Engineer: The target is wheat alpha-amylase/trypsin inhibitor CM1: TGPYCYAGMGLPINPLEGCREYVAQQTCGISISGSAVSTEPGNTPRDRCCKELYDASQHCRCEAVRYFIGRRSDPNSSVLKDLPGCPREPQRDFAKVLVTSGHCNVMTVHNAPYCLGLDI

The starting design is a 67-residue minibinder: MLTKDDKLLIRFQKVYNLMQSMEKNPDPENPDEHNAKLYQLKKEYERLKKKLVRRLPGFRKFVKYLQ

Folding the sequences together gives this model.
Amino acid sequence: TGPYCYAGMGLPINPLEGCREYVAQQTCGISISGSAVSTEPGNTPRDRCCKELYDASQHCRCEAVRYFIGRRSDPNSSVLKDLPGCPREPQRDFAKVLVTSGHCNVMTVHNAPYCLGLDI
Amino acid sequence: MLTKDDKLLIRFQKVYNLMQSMEKNPDPENPDEHNAKLYQLKKEYERLKKKLVRRLPGFRKFVKYLQ
Repeated sequence: TGPYCYAGMGLPINPLEGCREYVAQQTCGISISGSAVSTEPGNTPRDRCCKELYDASQHCRCEAVRYFIGRRSDPNSSVLKDLPGCPREPQRDFAKVLVTSGHCNVMTVHNAPYCLGLDI
Repeated sequence: MLTKDDKLLIRFQKVYNLMQSMEKNPDPENPDEHNAKLYQLKKEYERLKKKLVRRLPGFRKFVKYLQ
């Protein structure tokens, strides 16, 4: 973790919370919020997730993903949660590629759309 | 939806993390088995790296700065 990328300092309290819907949708084809998921251009789950990533400072984007994914050994530490029919581990796998060119396509602290050190 | 390239990148990240963990935590009771597993991980790491350098934009530059 970097010295400037803590919840409440350089990052919001719950980083990438708006990515929960996108990750559940893409991983398991389900909706967390029920049937009230917008399909309007610019306001899809993908758009909201990617906006949150983009709004984070470039040097904090990997840490934001790290907070979002949490630690495998502590199921209560992550923004991602087990959902009915959608275990957390496949969701964590999808979240590992959120920054890449095939998804949100955002530059990170590595000056590239890639992260390292994301928890398994 | 995870693409083929996404799956390769995820595997690269897992192999890299495990490789780093094993280098930091040697097994003094089973050093030959530990070193053989680490050797196989290093081979898989290099295989994945070569594949991803060819397939992903900017990946060559990204891995240049890895340990």

Where do they meet?

Analyst: All structures and binding outcomes here are computed, and none has been measured. The binder's first helix lies against a target helix carrying Asp93, Lys96 and Val97, and reaches the target loop around Tyr114 and Leu116. The binder's third helix also rests on that loop.

Engineer: What happens with L2W in the binder's opening loop and F59E in its third helix?

Analyst: The modelled interaction gets much weaker. Binder Leu2 originally rests against target Phe94, and binder Phe59 against target Tyr114, but now no reliable complex emerges. Extra bulk at the first spot or a charge at the second could be responsible.

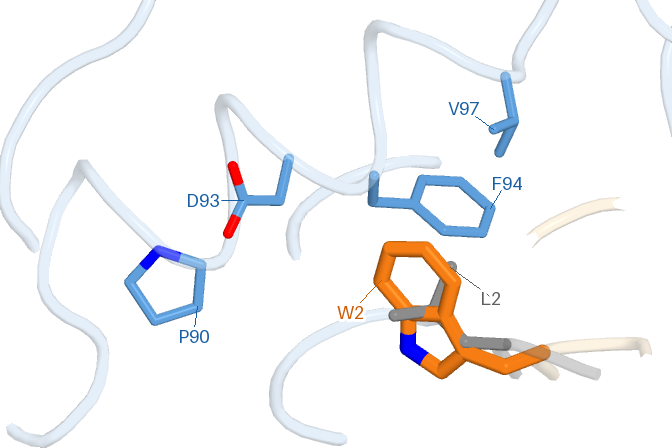
L2W, with the old side chain gray, the new one orange, and target Pro90, Asp93, Phe94 and Val97 blue. Throughout, dashed lines are the polar contacts of just the one model drawn; the description keeps to bonds found in a majority of the models.

Engineer: And I10V in the first helix, with Y65A in the third?

Analyst: The modelled interaction gets stronger, making this the best design so far. Binder Ile10 touches target Asp93, Lys96 and Val97, whereas valine keeps only Lys96 here. Binder position 65 makes no lasting contact before or after, so the contacts don't explain the gain.

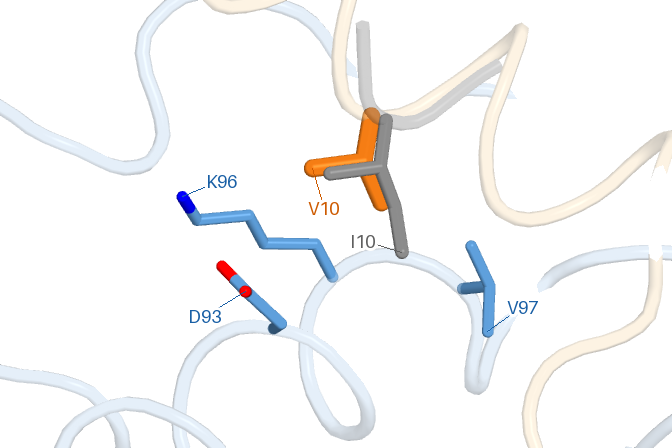
I10V beside target Asp93, Lys96 and Val97.

Engineer: Building on that, what about L66Y in the third helix?

Analyst: The modelled interaction is about the same, so leucine stays. Tyrosine still meets target Leu116 and adds packing and a hydrogen bond with target His110. Contacts lost by the binder's opening loop may offset that.

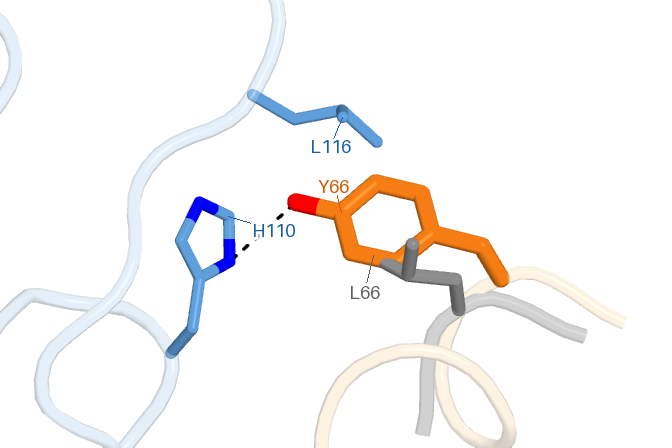
L66Y near target His110 and Leu116.

Engineer: How about D6Q in the first helix, with L66V?

Analyst: This pair weakens the modelled interaction. Binder Gln6, like aspartate, touches target Val97 and hydrogen-bonds to target His103. Binder Val66 keeps target Leu116 and adds His110. Losing the negative charge may matter, but neither swap is isolated.

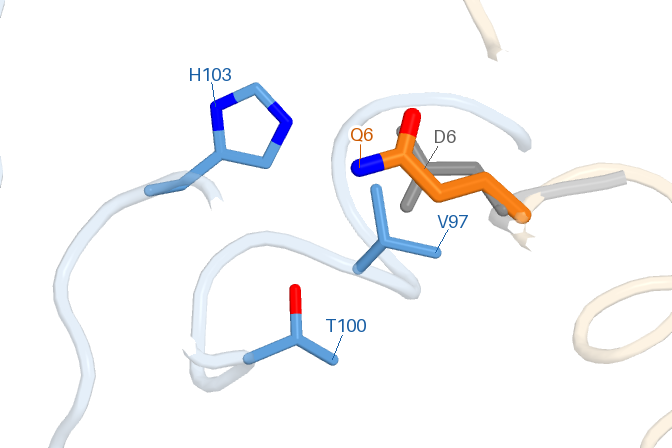
D6Q with target Val97, Thr100 and His103.

Engineer: What does V10W do?

Analyst: It makes the modelled interaction far weaker. Binder Val10 sits against target Lys96, while with tryptophan the binder has no dependable placement. Valine and isoleucine both fit, so the large ring probably lacks room.

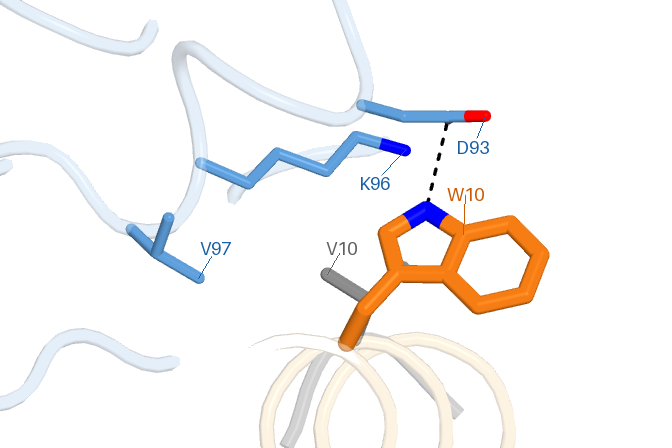
V10W facing target Asp93, Lys96 and Val97.

Engineer: And Q13I in the first helix, with Y39A in the second?

Analyst: The modelled interaction strengthens, and both swaps carry forward. Binder position 13 trades a hydrogen bond to the backbone of target Cys115 for nonpolar contact with target Leu116, whose backbone now bonds to binder Asn17. Binder position 39 has no steady contact either way, so the new packing is a plausible but unproven cause.

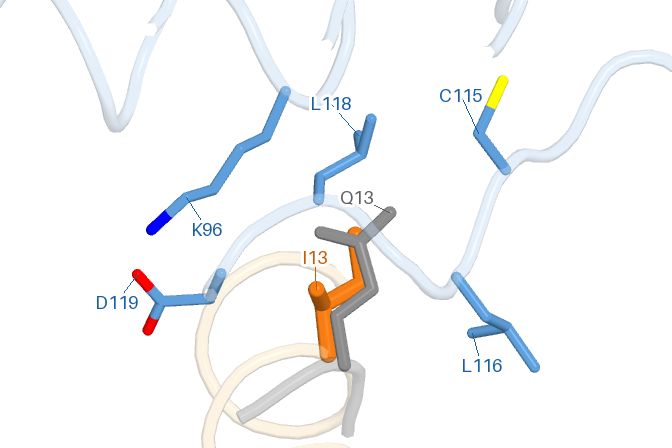
Q13I among target Lys96, Cys115, Leu116 and Leu118.

Engineer: What about M1Q at the binder's tip, with Y16V in the first helix?

Analyst: The modelled interaction gets weaker. Binder Gln1 keeps the backbone hydrogen bond to target Gln26 and bonds through its side chain too. Binder Val16, however, hardly reaches target Leu116, which tyrosine covers, so it may be too short.

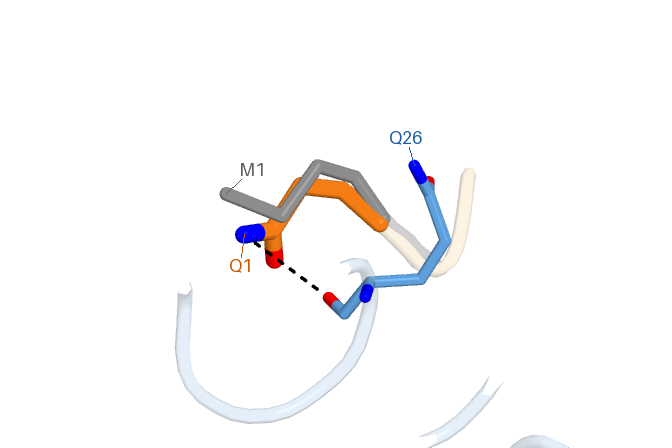
M1Q next to target Gln26.

Engineer: Suppose I13E comes with G58M, in the loop before the third helix?

Analyst: The result is a weaker modelled interaction. Binder Glu13 retains target Leu116 and hydrogen-bonds to the target backbone from Gly117 to Asp119. Binder Met58 reaches target Met107 and Pro113, where glycine only grazes Tyr114. But binder Asn17 and Pro57 lose hydrogen bonds, and partly burying a charge may cost more than the new contacts repay.

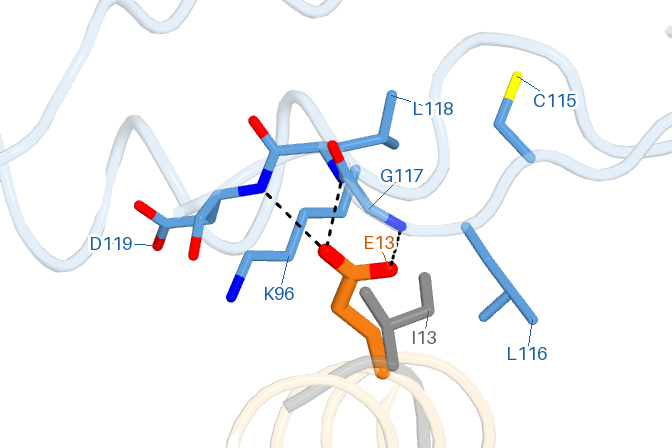
I13E with target Lys96 and the stretch from Cys115 to Asp119.

Engineer: What does F62A do in the third helix?

Analyst: The modelled interaction hardly changes, and phenylalanine stays. Its ring touches target His110, Ala112, Tyr114 and Leu116, while alanine keeps only His110 and Tyr114. New contacts along the binder's first helix may compensate.

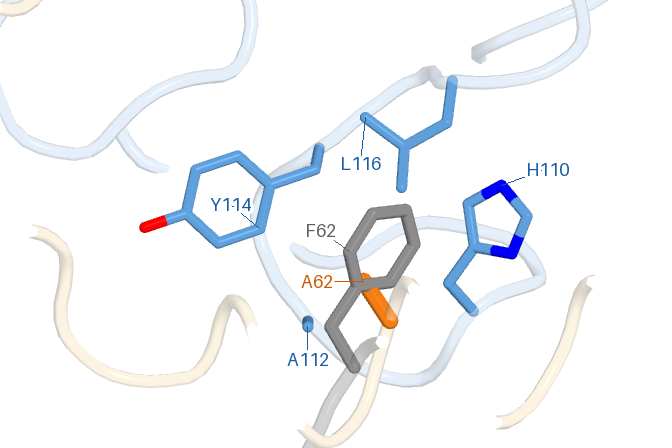
F62A against target His110, Ala112, Tyr114 and Leu116.

Engineer: And D6W, with L56Y in the loop before the third helix?

Analyst: The modelled interaction weakens sharply, leaving no trustworthy arrangement. Binder Asp6 normally meets target Val97 and His103, and binder Leu56 meets target Tyr114. Either larger replacement could crowd its site.

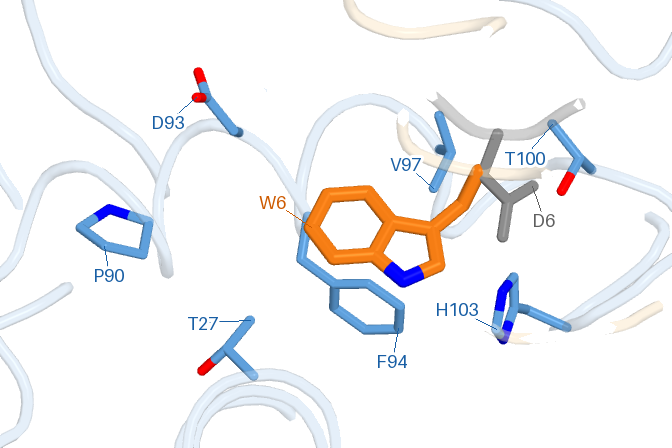
D6W near target Phe94, Val97, Thr100 and His103.

Engineer: How does Y16F fare?

Analyst: The modelled interaction holds about level, and tyrosine is retained. Both rings lie against target Leu116, suggesting the hydroxyl adds little.

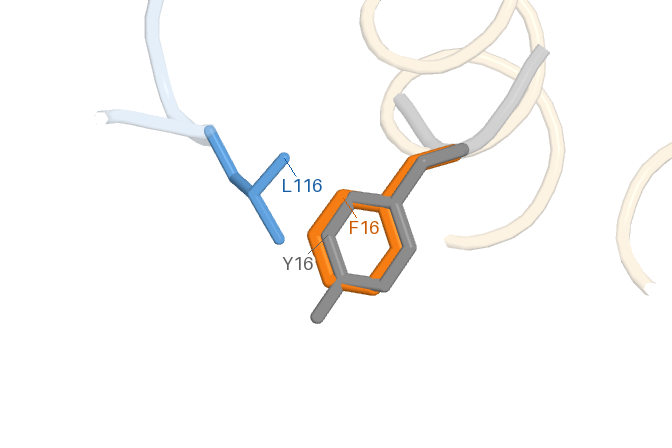
Y16F beside target Leu116.

Engineer: What about L66M?

Analyst: The modelled interaction gets stronger, and this becomes the best design so far. Methionine keeps leucine's contact with target Leu116 and adds target His110. Tyrosine and valine reach His110 too, so the advantage may lie in how a flexible, unbranched chain fits.

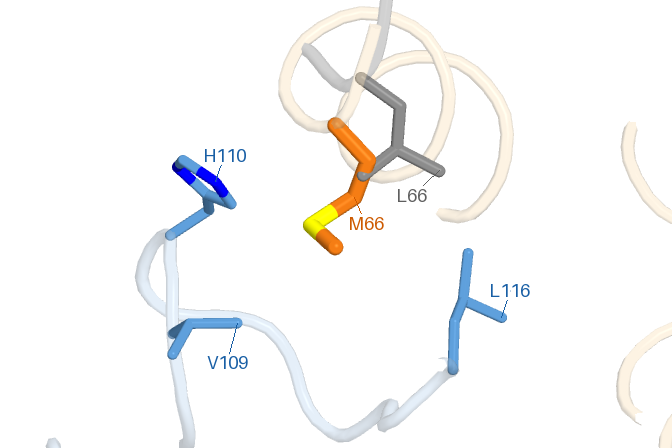
L66M with target Val109, His110 and Leu116.

Engineer: From there, N17A in the first helix with M66Y?

Analyst: The modelled interaction is slightly weaker. Alanine gives up binder Asn17's hydrogen bond to the backbone of target Leu116 and its contact with target Asp119. Binder Tyr66 touches the same residues as methionine, though either swap could account for the dip.

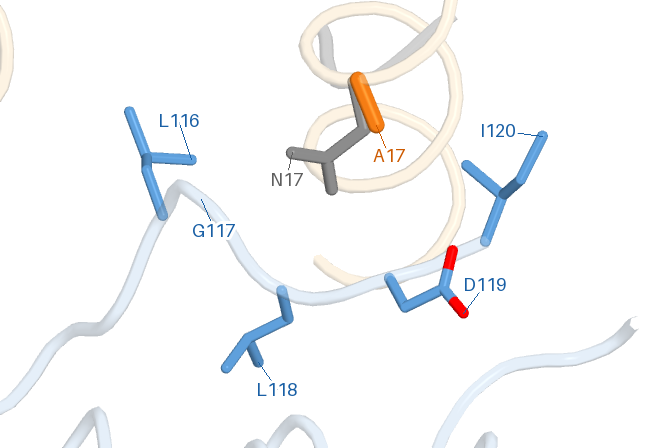
N17A along target Leu116 to Ile120.

Engineer: And L56Y with F62G?

Analyst: This design's modelled interaction is much weaker. Binder Tyr56 still meets target Tyr114, but binder Gly62 only brushes the loop that phenylalanine covers, and binder Leu9, Val10 and Ile13 lose contacts. Since alanine is tolerated at 62, glycine may be loosening the helix, although L56Y could also contribute.

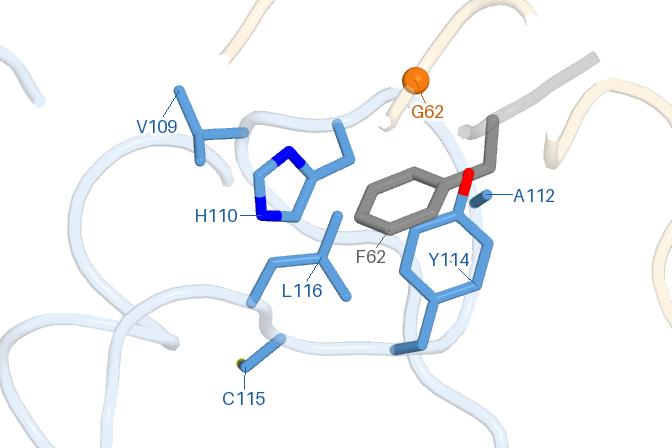
F62G near target His110, Ala112, Tyr114 and Leu116.

Engineer: What does N17Q do alone?

Analyst: It weakens the modelled interaction. Glutamine touches target Asp119 and Ile120 but loses asparagine's hydrogen bond to the backbone of target Leu116. The amide group is the same, so the longer chain probably misplaces it.

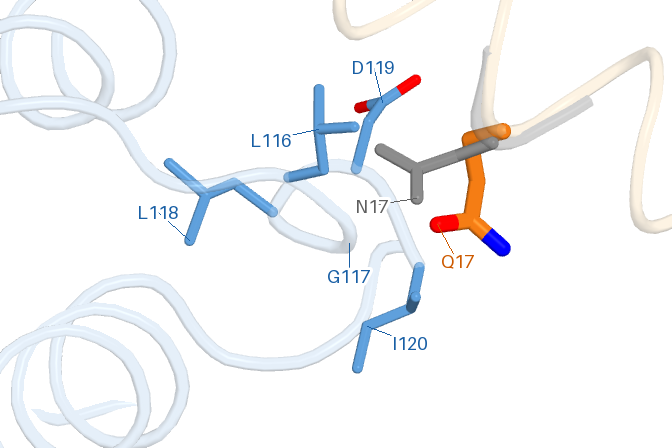
N17Q beside target Leu116, Asp119 and Ile120.

Engineer: How about D6T and L9S, both in the first helix?

Analyst: The modelled interaction gets far weaker, and the binder's position becomes uncertain. Binder Leu9 normally bridges target Val97 and Tyr114, a job a small polar serine seems ill suited to. Threonine may also fail to replace binder Asp6's bond to target His103.

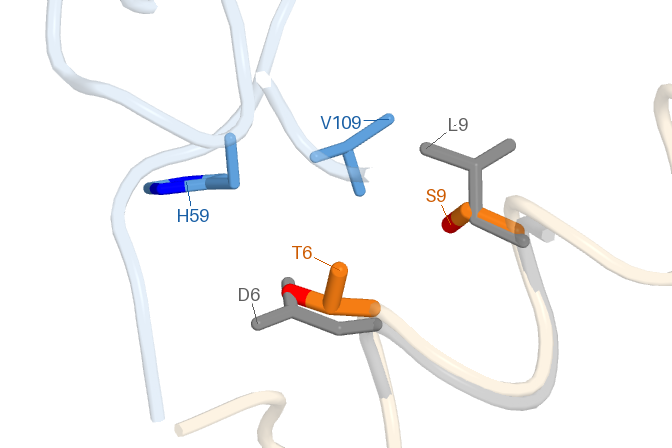
D6T and L9S, with the old binder laid onto the new pose, near target His59 and Val109.

Engineer: What if D6Q is paired with F62A?

Analyst: Together they make the modelled interaction much weaker. Binder Gln6 keeps target Val97 and His103, while binder Ala62 again loses target Ala112 and Leu116. F62A alone changes little in an earlier design, which casts suspicion on D6Q or the combination, but the contacts don't explain so large a drop.

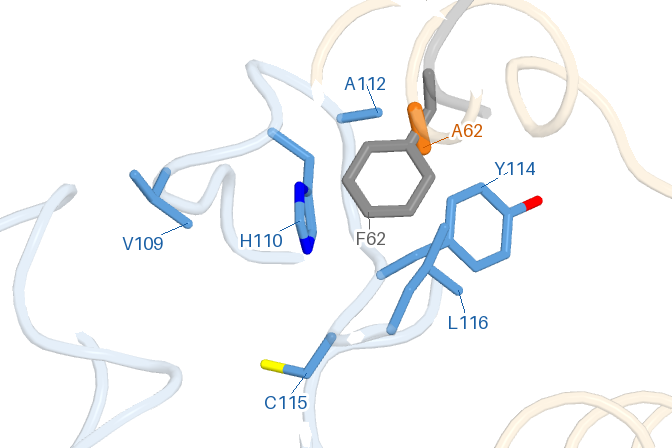
F62A with target His110, Ala112, Tyr114, Cys115 and Leu116.

Engineer: And D6L with K14H, also in the first helix?

Analyst: The modelled interaction becomes far weaker, with no convincing complex. Leucine cannot make binder Asp6's hydrogen bond to target His103, and a mostly neutral histidine is unlikely to replace binder Lys14's salt bridge with target Asp93. Either loss may matter.

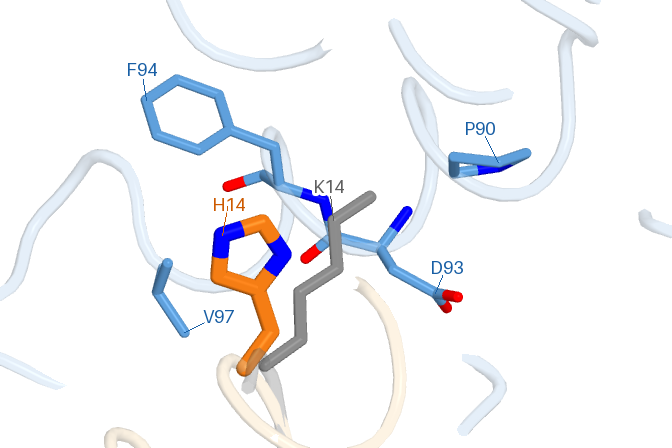
K14H, with the old binder laid onto the new pose, near target Pro90, Asp93, Phe94 and Val97.

Engineer: Which design is best overall?

Analyst: The one carrying I10V, Q13I, Y39A, Y65A and L66M: MLTKDDKLLVRFIKVYNLMQSMEKNPDPENPDEHNAKLAQLKKEYERLKKKLVRRLPGFRKFVKAMQ

Its modelled interaction is much stronger than the starting design's, and its interface is predicted with confidence.

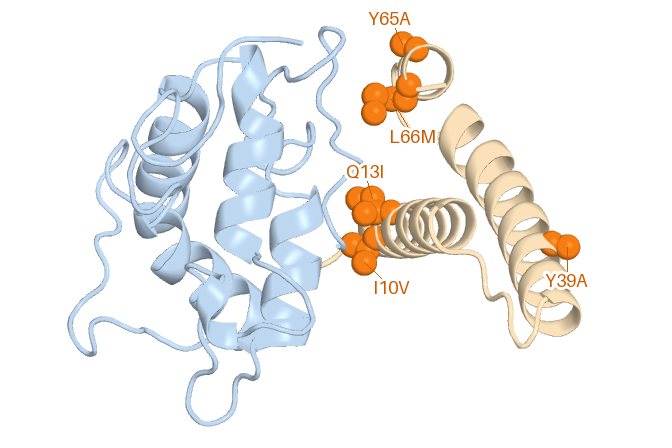
The whole final complex, with the target pale blue, the binder pale orange and side chains that differ from the start as orange spheres.

Engineer: So what does this target want from a binder?

Analyst: The predictions favor nonpolar cover over the target's loop. Binder Leu9, Leu56 and Phe59 meet target Tyr114, while binder Ile13, an aromatic ring at 16 and Met66 gather around target Leu116. Only the methionine's benefit is shown by a single swap. Binder Phe62 spans both patches, though alanine is tolerated there in one setting.

They also favor a modest branched side chain at binder position 10 and specific polar partners: binder Asn17 for the target backbone, and probably binder Asp6 for target His103 and binder Lys14 for target Asp93. Every design replacing Asp6 is predicted weaker, though each carries a second swap.

The predictions argue against tryptophan at binder position 10 and glutamine at 17. Paired swaps warn, less firmly, against bulk at 2 or 56, serine at 9, negative charge at 13 or 59, valine at 16 and glycine at 62. Added contacts alone do not ensure a stronger modelled interaction.